# Designing a Nanobody against a DsrE/DsrF/DrsH-like Protein from Neokomagataea

The most distinctive feature of this site is a helix glutamate on the target that holds two arginines of the starting binder at once. The target is a DsrE/DsrF/DrsH-like family protein from Neokomagataea, and the sequence shown may be one domain of it. The binder is a nanobody, a single antibody domain that grips mainly through three loops, CDR1, CDR2 and CDR3.

Every structure and outcome here is computed, not measured: each verdict on binding rests on a predicted quality of the interface. Whether any of these designs binds in reality is unknown.

Target sequence: MSKPLFISLADNSWQRAHYAFVLAASSLSIGRPVTLFAGGLSVFSLTHQWSNLINITPDHVLIDRNVASLQELRDACLEMGGVFLACEAGMALAKIMPEDLIDGVEASGMVRFLAEIGDNSMIVV

Starting binder sequence: QVKLEESGGGSVQAGGSLRLSCAASGHIPRSSAMGWFRQVPGKEREGVARISRSGRYTWYADSVRDRFTISQDNAKNTVYLQMNSLKLEDTAIYYCTLRDFFYRGGVLVEIVWGQGTQVTVSS

Predicted starting complex, target first:
């Protein structure tokens, strides 16, 4: 069994969120299980509409330049069995309801996330 | 490897409709997406519409939103582009594409291209 990758995302930057999903999708594609935890206002990266992130690259730019879009990366992660956790405290801060999250995201807390990590390392993006 | 076979192009008067089809053969990962780019001679190709194989999302360029509808029939590995209310500026070569995000590690999208089909809109 491949060593799992745990990613913590804390920033409301679209650029950081996009790269975190690149890491997640790439890890899944080479067979490493992934759990990504979006804390604070980074929970917006797991919503249907991410317009509240900052420094957004428009989807048409990504598509035209053959770069994977945020939607494409999130979909691919979920199809490959990636686990996305939205921080409950972050959701409260952002006033996000569960129905605002894309399908397949689970609400969770940091304590549960750390318990799942166990002895494994975490990458903070 | 994956091959894409397009059909449905042609000439139509402004305000008219066309339906493009693209049949894929070979293995199509559920993590991939299919869709359409178009190219006006002398300009760069631009994305038109796409649909994820998973069915979780569609995307449309702003210039075609509300006029074009992408759909798929997974049993036939086929995607369709219904183009309504066509305008002169929609005249282009339309290319079916498969975007495979993880062919070589997922950073850049690997794209399979169809041969292209001409759509000509006249007044």
């Amino acid at each position: 069994m491949s060593k799992p990758l745990f990613i913590s995302l804390a920033d409301n930057s679209w650029q950081r969120a996009h790269y975190a999903f690149v890491l997640a999708a790439s890890s899944l594609s080479i067979g490493r299980p992934v759990t990504l935890f979006a804390g604070g206002l980074s929970v917006f990266s797991l919503t249907h509409q991410w317009s509240n992130l900052i420094n957004i690259t428009p989807d048409h730019v990504l598509i035209d330049r053959n770069v994977a879009s945020l939607q494409e990366l999130r979909d691919a992660c979920l199809e490959m069995g990636g686990v996305f956790l939205a921080c409950e405290a972050g959701m409260a801060l952002a006033k996000i309801m569960p129905e605002d999250l894309i399908d397949g995201v689970e609400a969770s807390g940091m304590v549960r996330f750390l318990a799942e990590i166990g002895d494994n390392s975490m990458i903070v993006v | 490897q994956v091959k894409l076979e397009e059909s449905g192009g042609g000439s139509v008067q402004a305000g008219g409709s066309l339906r493009l089809s693209c049949a894929a053969s070979g293995h199509i990962p559920r993590s991939s997406a299919m869709g359409w780019f178009r190219q006006v001679p002398g300009k760069e190709r631009e994305g038109v519409a796409r649909i994820s194989r998973s069915g979780r999302y569609t995307w449309y360029a702003d210039s075609v939103r509300d006029r074009f509808t992408i759909s798929q029939d997974n049993a036939k590995n086929t995607v369709y582009l219904q183009m309504n209310s066509l305008k002169l500026e929609d005249t282009a070569i339309y290319y079916c594409t498969l975007r495979d995000f993880f062919y070589r590690g997922g950073v850049l999208v690997e794209i399979v291209w169809g041969q292209g089909t001409q759509v000509t809109v006249s007044s």

Residues are numbered sequentially along each chain, not by an antibody scheme.

The glutamate is the target's Glu79. In the starting model, the binder's Arg30 (CDR1) and Arg56 (CDR2) both form salt bridges with it, and Arg56 also pairs with the target's Asp75. Nearby, the target offers Glu72, small Ala76 and the greasy Met80. A second patch, around the target's Ile63, meets the binder's Trp59 and Phe37. The binder's CDR3 runs along the target's loop at Asn66, Val67 and Ala68.

Each trial below alters the working design, meaning the best design so far, and is compared with it.

## 1. Trial 1: proline in place of Tyr103, threonine in place of Ile111

Both edits fall in CDR3. The binder's Tyr103 has no steady contact with the target, while Ile111 rests against the target's Asn66.

The pair comes out ahead in the prediction and becomes the working design. Neither new residue holds a steady contact. Instead the whole pose shifts: the binder's Arg50 now lies against the target's Glu72, and Ser52 and the backbone of Ser54 hydrogen-bond to Glu79, while Arg30 loses its salt bridge there. The contacts do not explain the gain, and the two edits cannot be separated.

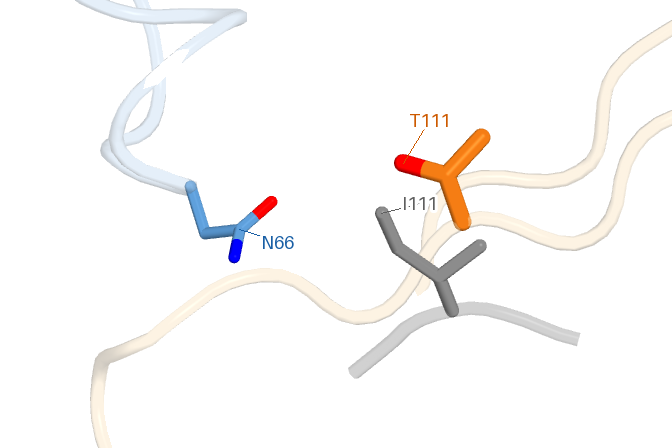
Threonine in place of the binder's Ile111, near the target's Asn66, with the old side chain in gray, the new one in orange and the target in blue. Here and below, any dashes link polar atoms that lie close in one sampled model; the description keeps to bonds found in a majority of the models.

## 2. Trial 2: leucine in place of Arg50

The binder's Arg50 sits in CDR2, and in the shifted pose it lies against the target's Glu72.

In the prediction, this edit comes out ahead, and leucine is carried forward. The new side chain rests against the target's Ile63. The pose moves again: Arg30 regains its salt bridge with Glu79 and Ser31 its contact with Ala76, at the cost of the hydrogen bonds from Ser52 and Ser54 to Glu79. A likely reason is that a nonpolar leucine suits a nonpolar isoleucine better than a charged arginine does.

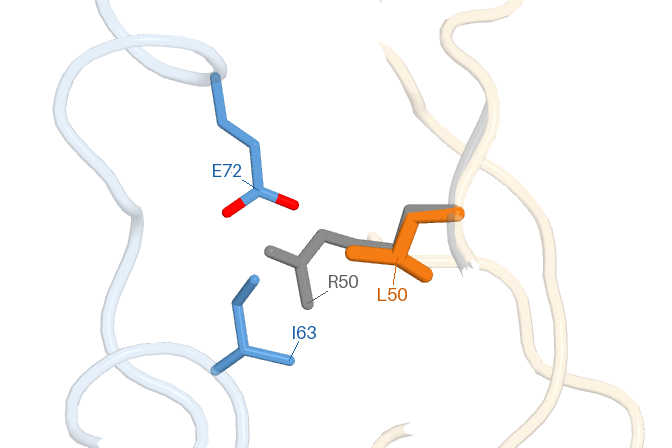
Leucine in place of the binder's Arg50, with the old binder laid onto the new pose and the target's Ile63 and Glu72 drawn.

## 3. Trial 3: valine in place of Ser31

The binder's Ser31, in CDR1, touches the target's Ala76.

Valine comes out level in the prediction, so the working design stays as it was. The new side chain reaches both Ala76 and Glu79, but Arg30 no longer lies along Glu79 and the binder's Phe101 leaves Ala76. The added nonpolar contact is probably offset by these losses.

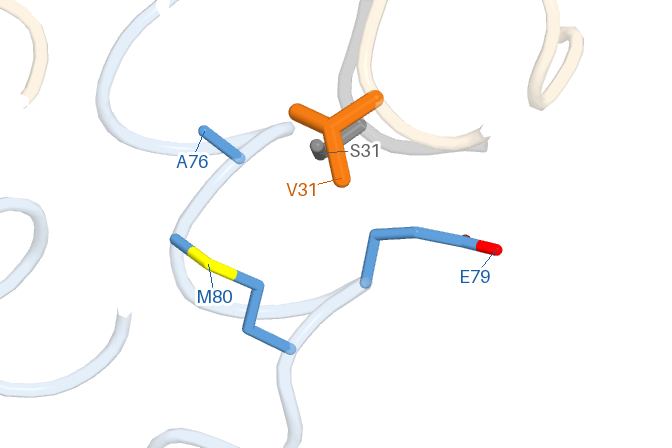
Valine in place of the binder's Ser31, with the target's Ala76, Glu79 and Met80.

## 4. Trial 4: asparagine in place of Arg30, histidine in place of Ser52

The binder's Arg30, in CDR1, forms its salt bridge with the target's Glu79. Ser52, in CDR2, makes only slight contact with the target's Asp75.

The pair comes out far behind in the prediction and is dropped. Asparagine keeps just a light touch on Glu79. Histidine sits against Asp75 and hydrogen-bonds to it, yet Arg56 loses some of its contact with Glu79, and Phe101 leaves Ala76. The contacts do not account for so large a drop, and this pair alone cannot say which edit is responsible.

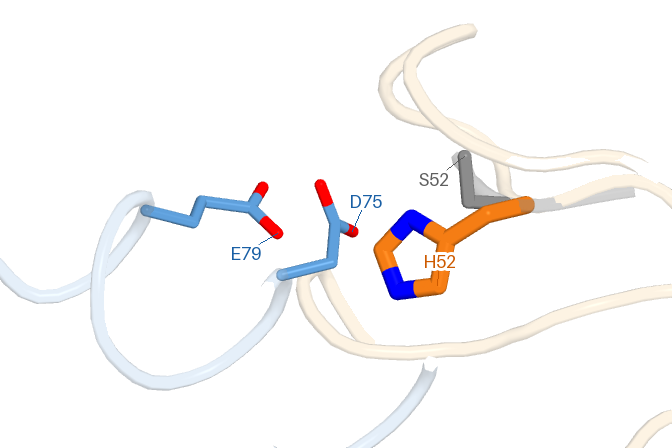
Histidine in place of the binder's Ser52, with the target's Asp75 and Glu79.

## 5. Trial 5: aspartate in place of Ser31, phenylalanine in place of Arg56

Ser31 again touches the target's Ala76. The binder's Arg56, in CDR2, lies across the target's Asp75, Leu78 and Glu79 and forms salt bridges with both acids.

Far behind is where this pair comes out in the prediction, and the working design is unchanged. Aspartate touches Met80 but puts a negative charge close to Glu79, and Arg30 loses its salt bridge with that residue. Phenylalanine keeps only a faint contact with Asp75. The likely reason is charge, since the pair adds an acid and removes a base on an acidic surface, though the two effects cannot be told apart.

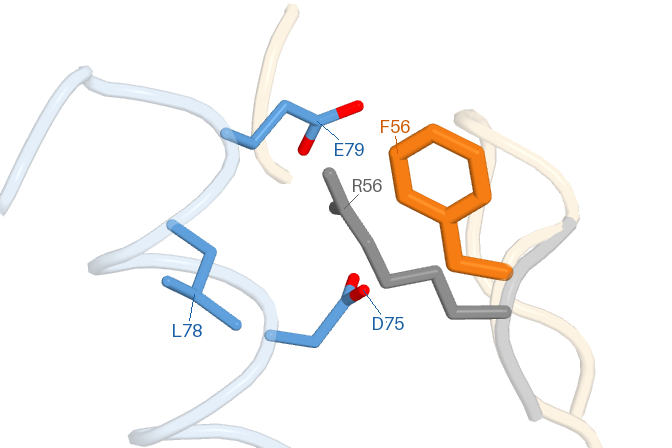
Phenylalanine in place of the binder's Arg56, with the target's Asp75, Leu78 and Glu79.

## 6. Trial 6: serine in place of Tyr57

The binder's Tyr57, in CDR2, spreads over the target's Gln71, Glu72 and Asp75.

Serine comes out behind in the prediction, and tyrosine stays. The small side chain hydrogen-bonds to Gln71 and Asp75, and the backbone of the neighboring Thr58 also bonds to Gln71. Against that, contact with Glu72 goes, Ser54 loses its hydrogen bond to Asp75, and Arg56 loses its salt bridge with Glu79. Serine is probably too small to replace the surface that tyrosine covers.

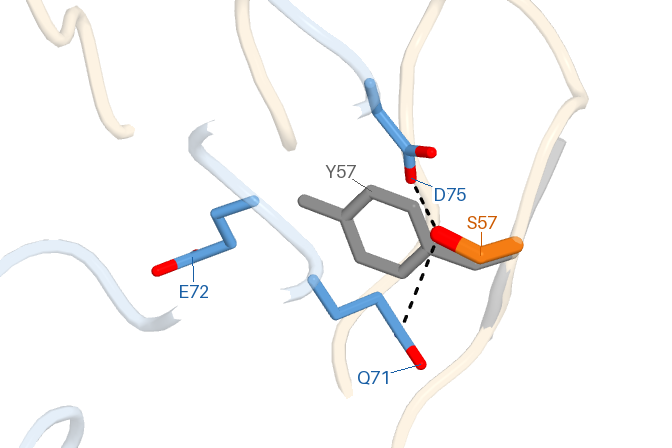
Serine in place of the binder's Tyr57, with the target's Gln71, Glu72 and Asp75.

## 7. Trial 7: aspartate in place of Arg30, aspartate in place of Trp59

Arg30 pairs with the target's Glu79. The binder's Trp59, in CDR2, covers the target's Asp59, His60 and Ile63.

This double edit comes out far behind in the prediction and is not kept. Each new aspartate sits near a target acid, one by Glu79 and the other by Asp59. Leu50 leaves Ile63, and the backbone of Gly47 loses its hydrogen bond to Asp64, while Arg104 gains contact with Ser29. Like charges facing each other, together with the loss of a large aromatic, are the likely cause, in shares that remain unknown.

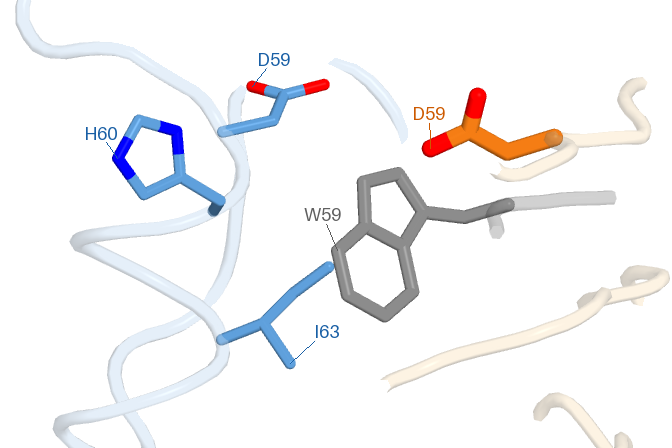
Aspartate in place of the binder's Trp59, with the target's Asp59, His60 and Ile63.

## 8. Trial 8: threonine in place of Ser52

Ser52, in CDR2, makes slight contact with the target's Asp75.

The edit comes out level in the prediction, and serine remains. Threonine settles more firmly against Asp75, but Arg56 gives up some contact with Glu79. The two side chains are close in size and polarity, which probably explains the small effect.

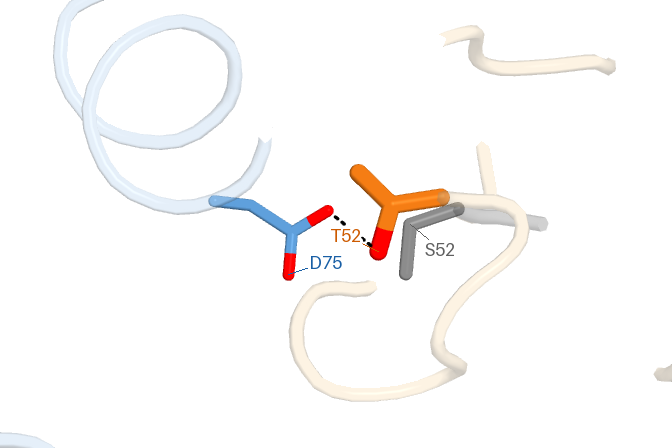
Threonine in place of the binder's Ser52, with the target's Asp75.

## 9. Trial 9: histidine in place of Tyr57, serine in place of Arg99

Tyr57 covers the target's Gln71, Glu72 and Asp75. The binder's Arg99, in CDR3, forms a salt bridge with Glu72, lies against Ile63, and hydrogen-bonds to Asn66 and to the backbone of Val67.

In the prediction the pair comes out far behind, so both original residues stay. The model gives no placement of this variant reliable enough to read new contacts from. Serine cannot supply the positive charge that Arg99 brings to Glu72, which may contribute, but the share of each edit is open.

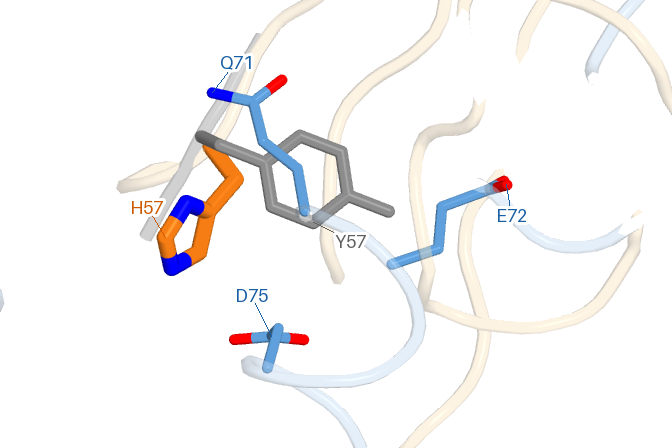
Histidine in place of the binder's Tyr57, with the variant laid onto the earlier design's pose and the target's Gln71, Glu72 and Asp75 drawn.

## 10. Trial 10: asparagine in place of Arg30

Here the edit to Arg30, the CDR1 partner of the target's Glu79, is made alone.

It comes out level in the prediction, and arginine is retained. Asparagine only grazes Asp75 and Glu79, and in CDR3 Phe101 leaves Ala76 while Phe102 leaves Ser29 and Met80. The contacts would suggest a loss that the prediction does not show; perhaps Arg56 supplies enough positive charge near Glu79. The large drop in trial 4 therefore points to histidine at position 52, or to the combination.

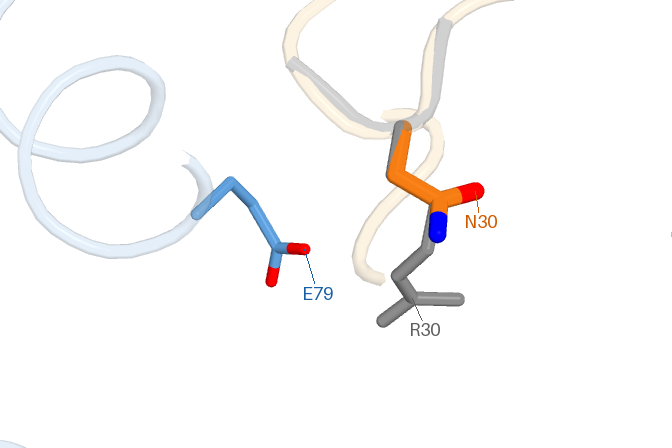
Asparagine in place of the binder's Arg30, with the target's Glu79.

## 11. Trial 11: serine in place of Tyr57, alanine in place of Pro103

Tyr57 keeps its place over the target's Gln71, Glu72 and Asp75. Pro103, in CDR3, has no steady contact with the target.

The pair comes out far behind in the prediction and is set aside. Serine again hydrogen-bonds to Gln71 and Asp75, while Ser54 loses its contacts with Asp75 and Glu79, and Arg56 its salt bridge with Asp75. Alanine touches nothing steadily. The loss of tyrosine's broad surface likely matters here too. The drop is larger than with serine alone, so alanine may add a cost, but the contacts do not show how.

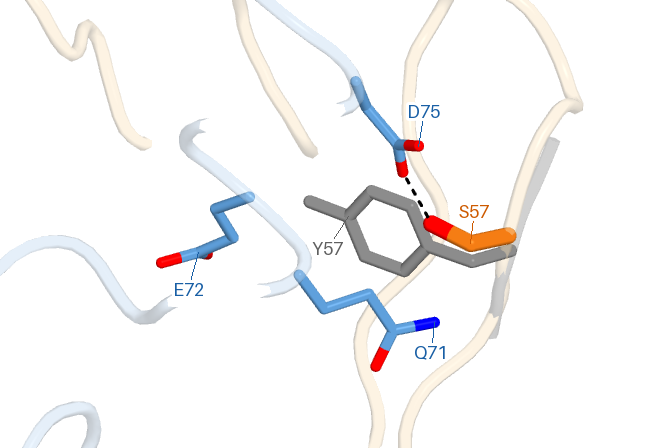
Serine in place of the binder's Tyr57, from the paired edit, with the target's Gln71, Glu72 and Asp75.

## 12. Trial 12: isoleucine in place of Ser31, aspartate in place of Phe102

Ser31 touches the target's Ala76. The binder's Phe102, in CDR3, rests against the target's Ser29 and Met80.

The pair comes out ahead in the prediction, and both edits enter the working design. Isoleucine reaches Ala76, Glu79 and Met80. Aspartate has no steady contact, but its neighbors close in: Pro103 meets Ala25 and Ser29, and Arg104 also meets Ser29. Extra nonpolar contact from isoleucine may help, yet valine at the same position only came out level, so the gain cannot be assigned to either edit.

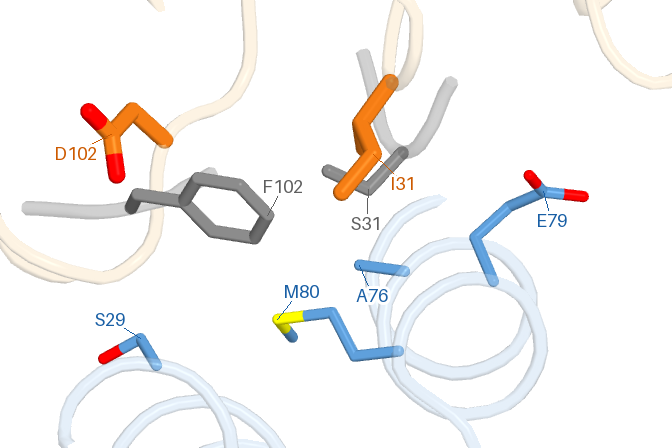
Isoleucine in place of the binder's Ser31 and aspartate in place of Phe102, with the target's Ser29, Ala76, Glu79 and Met80.

## 13. Trial 13: threonine in place of Ala33, arginine in place of Leu50

Ala33, in CDR1, has no steady contact with the target. Leu50, in CDR2, rests against the target's Ile63.

This pair comes out behind in the prediction, and the working design holds. Threonine just reaches Glu72. Arginine still lies against Ile63, but Ser54 and Arg56 lose contact with Glu79, and Trp59 with Asp59. A charged side chain is probably a poorer match for Ile63 than leucine, though threonine's part is not isolated.

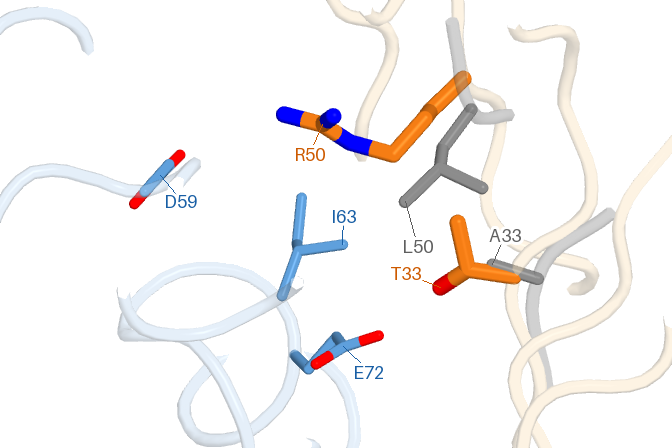
Arginine in place of the binder's Leu50 and threonine in place of Ala33, with the target's Asp59, Ile63 and Glu72.

## 14. Trial 14: arginine in place of Leu50, serine in place of Tyr57

Leu50 rests against the target's Ile63, and Tyr57 covers Gln71, Glu72 and Asp75.

The two edits together come out far behind in the prediction and are rejected. Arginine forms a salt bridge with Asp59 but leaves Ile63. Serine has only faint contact with Gln71 and Asp75, and Arg56 loses its salt bridge with Asp75. One new charge pair probably does not repay the nonpolar and aromatic surface given up.

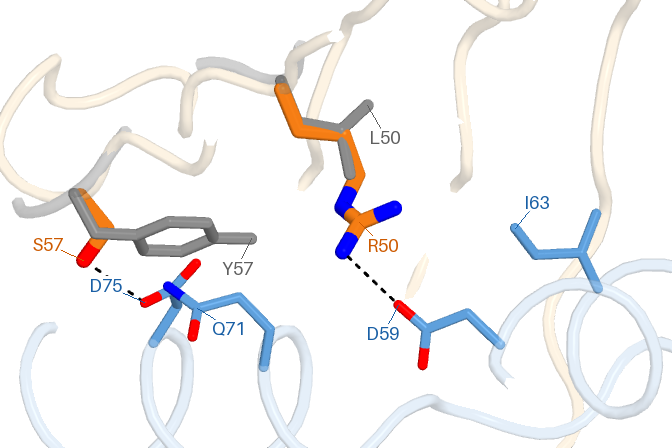
Serine in place of the binder's Tyr57 and arginine in place of Leu50, with the old binder laid onto the new pose and the target's Asp59, Ile63, Gln71 and Asp75 drawn.

## 15. Trial 15: alanine in place of Val107

The binder's Val107, in CDR3, touches the target's Val22, and its backbone hydrogen-bonds to the backbone of Ala68.

Alanine comes out level in the prediction, so valine stays. The contact with Val22 disappears, but the backbone bond remains, and Arg99 gains a hydrogen bond to the backbone of Val67. The side chain probably matters little because its contact is small.

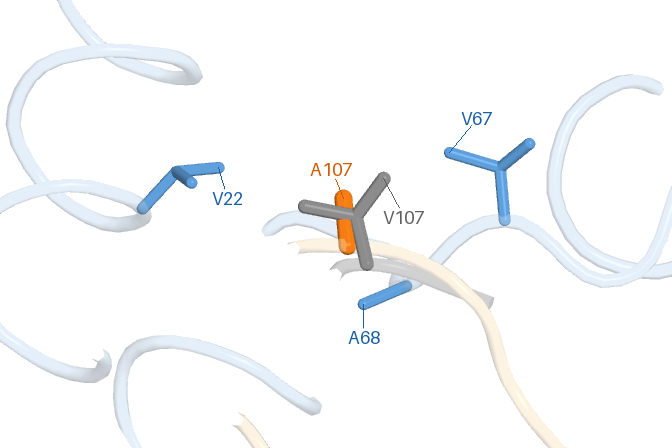
Alanine in place of the binder's Val107, with the target's Val22, Val67 and Ala68.

## The best design

The best design is the one reached in trial 12. It differs from the start by isoleucine at 31, leucine at 50, aspartate at 102, proline at 103 and threonine at 111, and comes out far ahead of it in the prediction.

Final binder sequence: QVKLEESGGGSVQAGGSLRLSCAASGHIPRISAMGWFRQVPGKEREGVALISRSGRYTWYADSVRDRFTISQDNAKNTVYLQMNSLKLEDTAIYYCTLRDFDPRGGVLVETVWGQGTQVTVSS

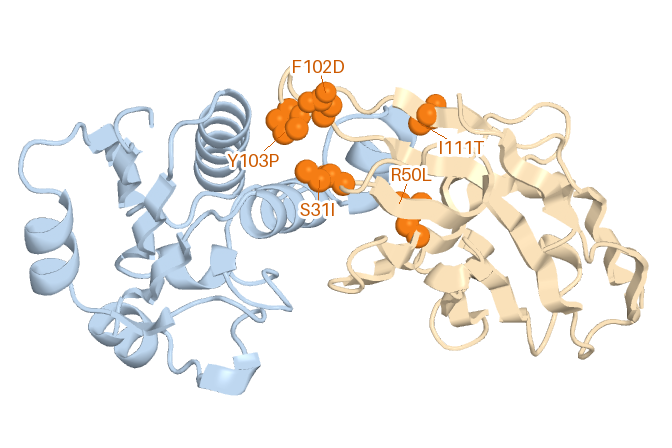
The whole final complex, with the target in pale blue, the binder in pale orange, and the side chains that differ from the start as orange spheres.

## What this target wants from a binder

The predictions favor a binder that matches two kinds of surface. Against the target's acids, Asp75 and Glu79, they favor a base at position 56. Arginine at 30 also pairs with Glu79, but asparagine does about as well there. Acids at 30 and 31 appear only in pairs that fall far behind, so a negative charge facing Glu79 is best avoided. Arginine at 99 answers Glu72, though its value was tested only together with a change at 57.

Against Ile63, the predictions favor a nonpolar side chain at 50. Leucine gains on its own, and both pairs that restore arginine lose ground. Tryptophan at 59 covers the same patch and is worth keeping, on the evidence of one paired edit.

Position 57 calls for a broad aromatic: serine falls behind alone and in both pairs, despite its hydrogen bonds. Position 31 tolerates nonpolar side chains beside Ala76, and isoleucine belongs to a winning pair. At 52, serine or threonine serves equally, while histidine is suspect. At 107, alanine does as well as valine, which suggests that the backbone bond to Ala68 matters more than the side chain.